Student: This site sets greasy helical side chains beside a loop rich in arginine, so a binder faces nonpolar surface, exposed backbone and positive charge all at once. The target is a cyclin N-terminal domain-containing protein from Mucorales.

Its sequence, possibly one domain of the protein, is: MIQQQAPTFNFLIIQPFVRPKNQKNNPCTKKSLPSVLIDFTAMTLCELLPTRRTIKEGRSLPELLFFVQKITHQAEINCRTLLVALIYLQRAKSHLPRRAVGCDDTAHRMFLGALLLASKFLKDSAWTTTTLTNRQLFHHCNGLFSMEEIYQLEKAFLKLIRYNCWLDDKDLNDFVLFHRQDFSI

The starting design, a 71-residue minibinder, is: SSADAELLKGKTLADLAEFAEILKTFGWSPDVEVDDYEGEPQEKMLILALFAAQTPEQRAKTERKLARKRQ

Tutor: Every structure and outcome here is a computed prediction, untested by experiment. The binder's second helix lies against the target's helices, the loop after it follows target residues Arg99 to Gly102, and its first helix sits by target Pro97.

Student: Round one is F26G. In the second helix, binder Phe26 packs against target Arg109, Met110, Leu153, Ala156 and Phe157, and its backbone hydrogen-bonds to Thr106. What happens?

Tutor: The variant ranks far lower than the start, with no reliable pose. Glycine probably leaves a largely hydrophobic pocket empty, and may loosen the helix too.

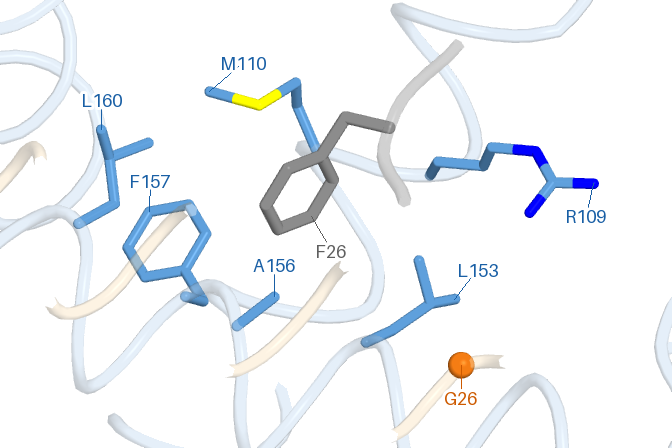
F26G laid onto the earlier pose near target Met110, Leu153 and Phe157, with the old side chain gray, the new residue orange and target residues blue. Each close-up shows one of several predicted models, with close polar atoms joined by dashes; the text counts only contacts that most of the models share.

Student: What about P41V? Binder Pro41, in the third helix, has no consistent target contact.

Tutor: It outperforms the start in silico and becomes the running best. Val41 makes no consistent contact either. Elsewhere, binder Asp36 gains a salt bridge to target Arg99, while binder Asp4 loses contacts with Pro97 and the Arg99 backbone. The benefit may be indirect, through the binder's fold.

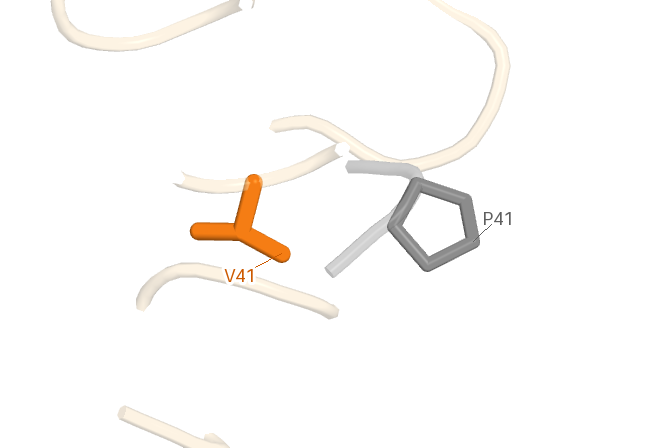
P41V, with the old binder laid onto the new pose and no target residue near enough to draw.

Student: Round three combines A3S, I22V and L23I. Binder Ala3 touches target Arg98, Ile22 rests on Ala156, Lys159 and Leu160, and Leu23 meets Pro97.

Tutor: Together they rank far below the running best. Ser3 and Val22 keep their partners, but Ile23 loses Pro97. Binder Glu18 loses its salt bridge to target Lys159, binder Trp28 trades target Leu48 and Ala100 for Leu160, and binder Gly27 gains a backbone bond to Cys103. The helix may sit differently, but no single mutation can be blamed.

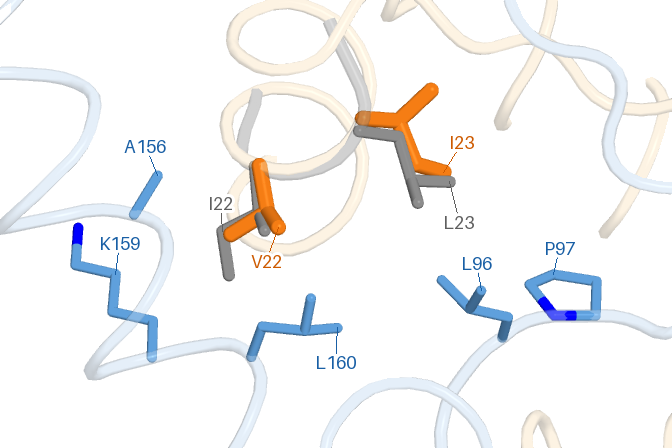
I22V and L23I beside target Pro97, Ala156, Lys159 and Leu160.

Student: And F26E, where the binder's ring lies between target Arg109 and the nonpolar residues around Leu153?

Tutor: It underperforms badly in silico, and its placement is uncertain. Even with an arginine nearby, burying a carboxylate probably costs too much, because it must shed its water.

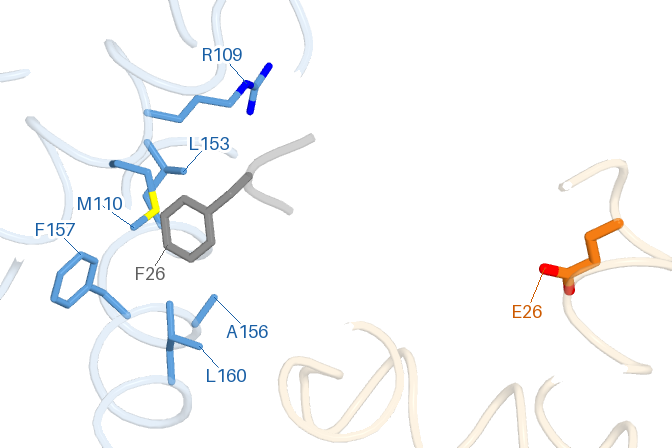
F26E laid onto the earlier pose, among target Arg109, Met110, Leu153 and Phe157.

Student: Round five brings K11A, I22W and V34E. Binder Lys11 sits near the like charge of target Arg162, Ile22 touches Ala156, Lys159 and Leu160, and Val34 has no regular partner.

Tutor: This set ranks much lower, without a dependable pose. Tryptophan may be too bulky for position 22, outweighing any relief of charge repulsion, but the three effects cannot be separated.

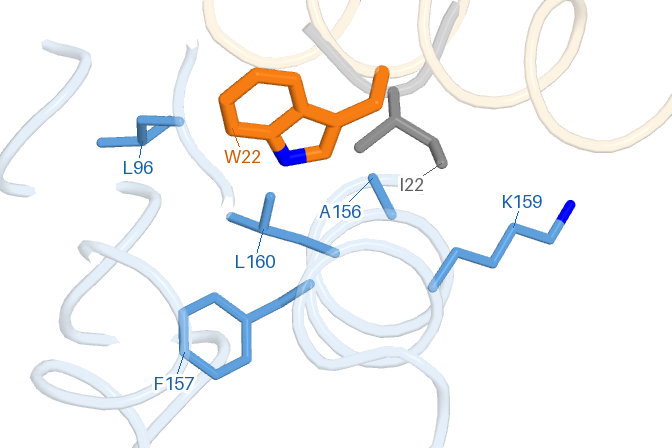
I22W near target Ala156, Phe157, Lys159 and Leu160.

Student: How does F26D fare, in place of the ring that contacts target Met110, Leu153 and Phe157?

Tutor: Far lower again, and no trustworthy pose emerges. Glycine, glutamate and aspartate all remove a large hydrophobic side chain, which is the simplest explanation for all three results.

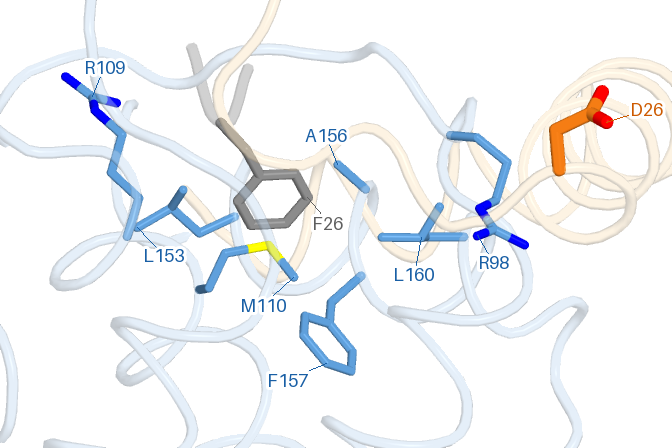
F26D laid onto the earlier pose, near target Arg109, Met110, Leu153 and Phe157.

Student: Round seven is L48Y. The binder's Leu48, in its third helix, only grazes target Pro97.

Tutor: The variant underperforms the running best in silico. Tyr48 finds no lasting target contact. So small a loss explains little, though the larger ring might disturb the binder's own packing.

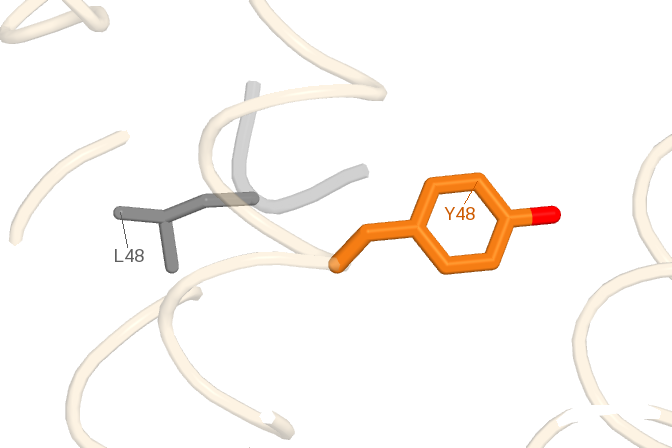
L48Y, with the old binder laid onto the new pose and no target residue within drawing range.

Student: What of K24R, W28F and K69H together? Neither lysine holds onto the target, while the binder's loop residue Trp28 contacts target Leu48, Leu49, Leu96, Ala100, Val101, Gly102, Thr106 and Met110.

Tutor: The trio ranks higher, and all three are carried forward. Phe28 touches a smaller patch, comprising Leu96, Ala100, Thr106 and Met110, while Arg24 and His69 stay off the target. Binder Ala3 loses Arg98, and the Asp36 salt bridge disappears. A smaller ring may fit more comfortably, although nothing isolates its contribution.

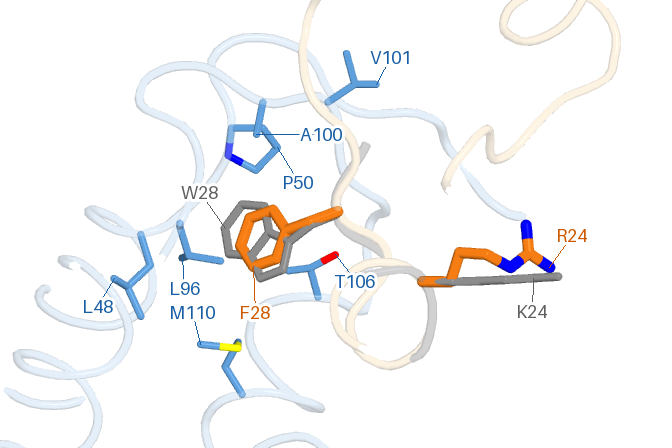
W28F and K24R, with target Leu96, Ala100, Thr106 and Met110.

Student: Round nine is L7F. In the first helix, binder Leu7 packs against target His95 and Pro97.

Tutor: That one ranks lower. Phe7 merely brushes the same residues, suggesting that a flat, rigid ring fits this spot less closely than leucine.

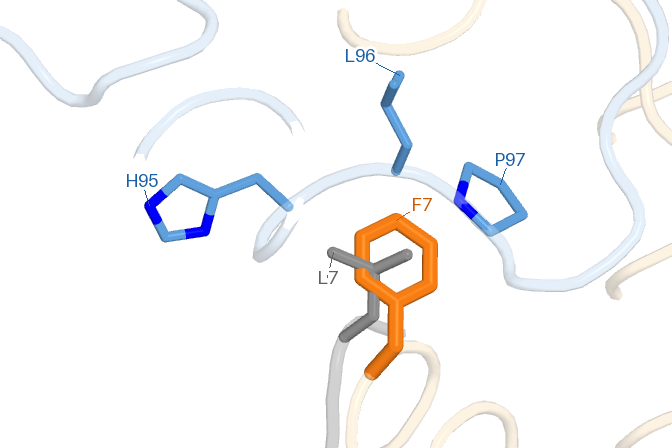
L7F beside target His95, Leu96 and Pro97.

Student: And V34L? The binder's loop residue Val34 now leans on target Arg99.

Tutor: The ranking is about level, so valine stays. Leu34 also leans on Arg99, and either side chain seems able to cover part of the arginine's hydrocarbon stem.

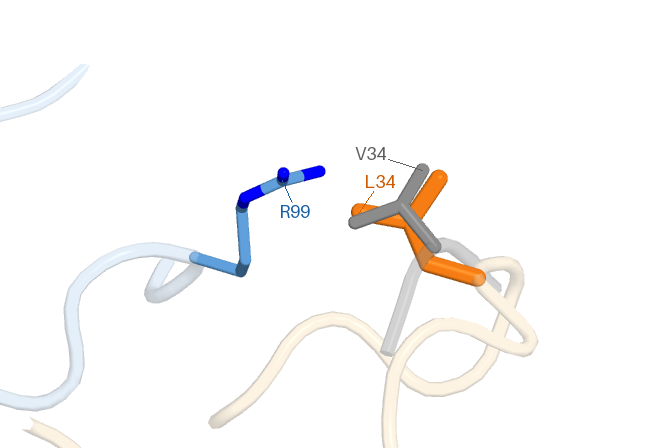
V34L next to target Arg99.

Student: Round eleven joins F28L, S29V and L48Y. Binder Phe28 touches target Leu96, Ala100, Thr106 and Met110, Ser29 bonds backbone to backbone with Val101, and binder Leu48 skims Pro97.

Tutor: In silico, the combination underperforms by a wide margin. Leu28 keeps Ala100 and Thr106 but loses Leu96 and Met110. Val29 preserves the backbone bond, Tyr48 grazes Pro97 and Ala100, and binder Asp4 picks up Arg99. Leucine may fill the hollow too poorly, but L48Y already ranks lower alone, so the cause is unresolved.

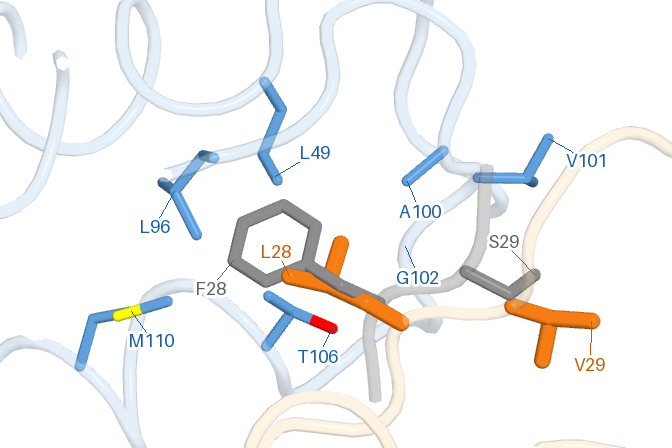
F28L and S29V near target Leu96, Ala100, Val101, Thr106 and Met110.

Student: What does D31A do? Binder Asp31 touches target Arg99 and Val101, and its backbone bonds to that of Arg99.

Tutor: It ranks about the same and is not kept. Ala31 loses Val101 but retains both the packing and the backbone bond with Arg99, while binder Asp36 regains its salt bridge there. The backbone bond needs no carboxylate, and Asp36 may compensate for the missing charge.

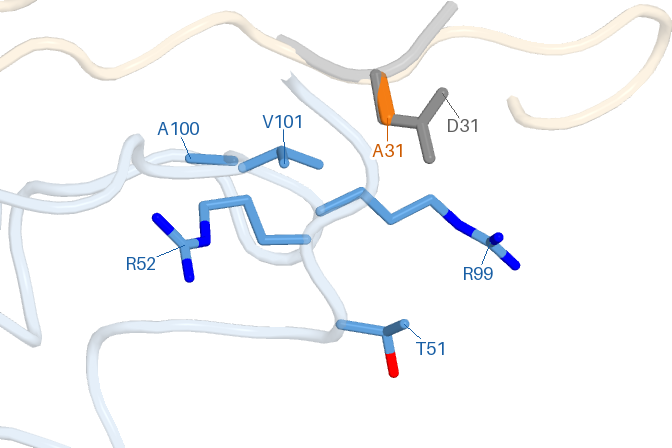
D31A with target Arg52, Arg99, Ala100 and Val101.

Student: Round thirteen is E33D, at a binder loop position with no persistent target contact.

Tutor: The ranking hardly moves, and glutamate remains. Asp33 has no persistent partner either, so shortening the acid probably changes little at the interface.

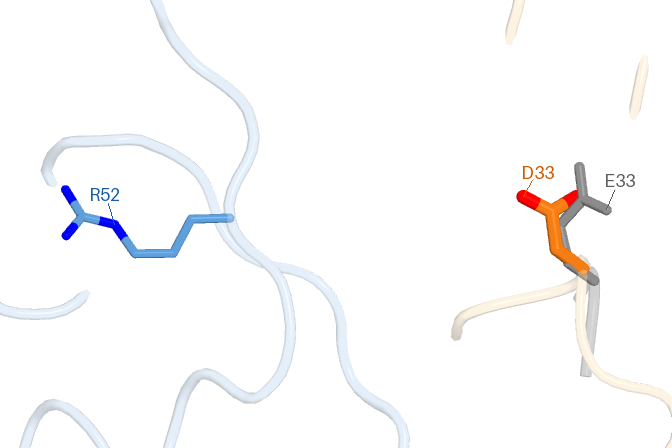
E33D in the vicinity of target Arg52.

Student: How about F28P, replacing the binder ring that rests on target Leu96, Ala100, Thr106 and Met110?

Tutor: It ranks far lower, and no convincing pose is predicted. Proline likely cannot reach into the hollow as an aromatic side chain does. It also restricts the backbone right beside binder Ser29, which pairs with the target's loop.

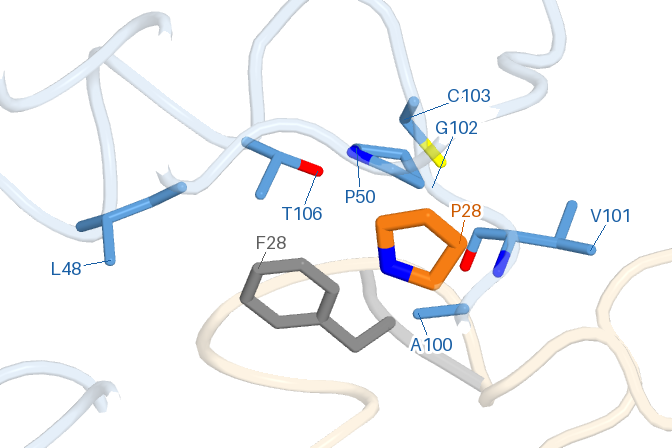
F28P laid onto the earlier pose, near target Ala100, Val101, Gly102 and Thr106.

Student: Round fifteen is Q54A. Binder Gln54 lies in a later loop, without a stable target contact.

Tutor: It roughly ties with the running best, which stands. Ala54 also stays clear of the target, so this side chain appears to contribute little.

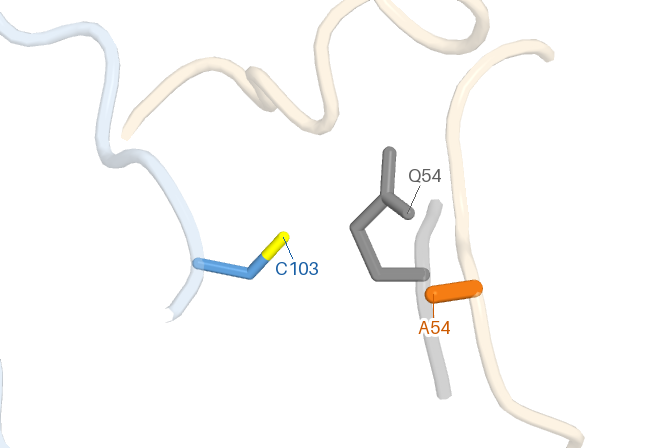
Q54A with target Cys103.

Student: And P30I? The binder's loop residue Pro30 lightly touches target Arg99 and Ala100.

Tutor: It outperforms the running best in silico and is kept. Ile30 packs against Arg99, binder Phe28 gains Val101, and the salt bridge from Asp36 to Arg99 returns. Binder Leu23 loses Pro97, and Asp31 stops packing on Arg99 and Val101. Isoleucine plausibly covers the arginine's stem better, and removing proline may let the loop settle.

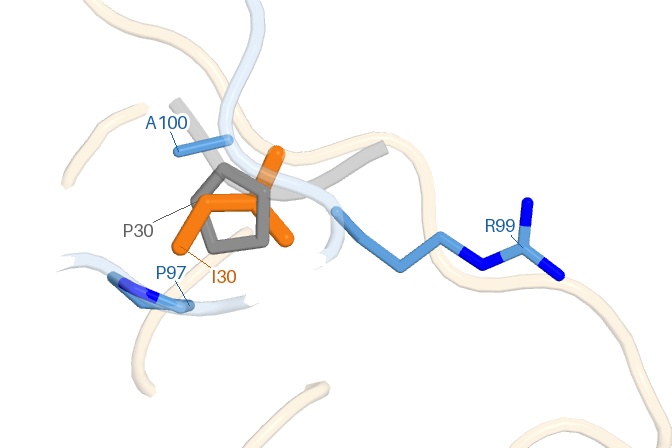
P30I beside target Pro97, Arg99 and Ala100.

Student: Which design comes out best overall?

Tutor: That one, carrying K24R, W28F, P30I, P41V and K69H. It ranks far higher than the start, and its interface is predicted with confidence.

Its sequence is: SSADAELLKGKTLADLAEFAEILRTFGFSIDVEVDDYEGEVQEKMLILALFAAQTPEQRAKTERKLARHRQ

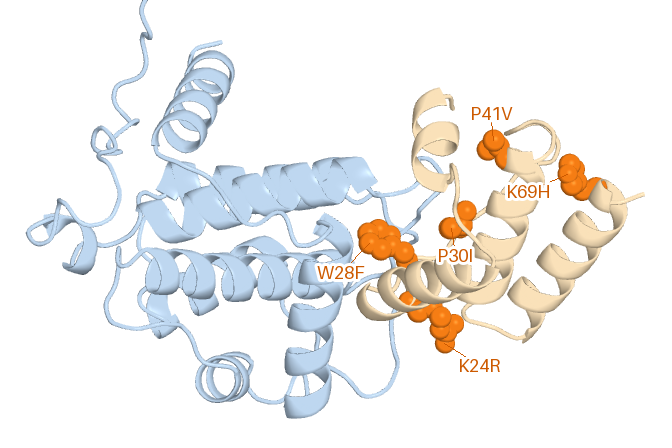
The final complex, with the target pale blue, the binder pale orange and side chains that differ from the start as orange spheres.

Student: So what does this target want from a binder?

Tutor: The predictions favor two aromatic anchors. Binder Phe26 fills the pocket lined by target Met110, Leu153, Ala156 and Phe157, while Phe28 lies among Leu49, Leu96, Ala100, Thr106 and Met110. Tryptophan also fits position 28, though the best design has phenylalanine. Beside them, binder Ile22 and Thr25 cover the target helix around Ala156, and Glu18 pairs with Lys159.

Along the target's loop, the modelled interface uses a backbone bond from binder Ser29 to Val101, and meets Arg99 with both a hydrophobic side chain, Ile30, and an acid, Asp36. Binder Leu7, Phe19 and Met45 gather around target Pro97, while Asp4 bonds to the Arg98 backbone.

The predictions argue against glycine or an acid at binder position 26, proline at 28, phenylalanine at 7 and tyrosine at 48. Changing Ile22, or putting leucine at 28, is suspect, but that evidence comes only from combined mutations. Positions 31, 33, 34 and 54 tolerate the substitutions tried, with little change in ranking.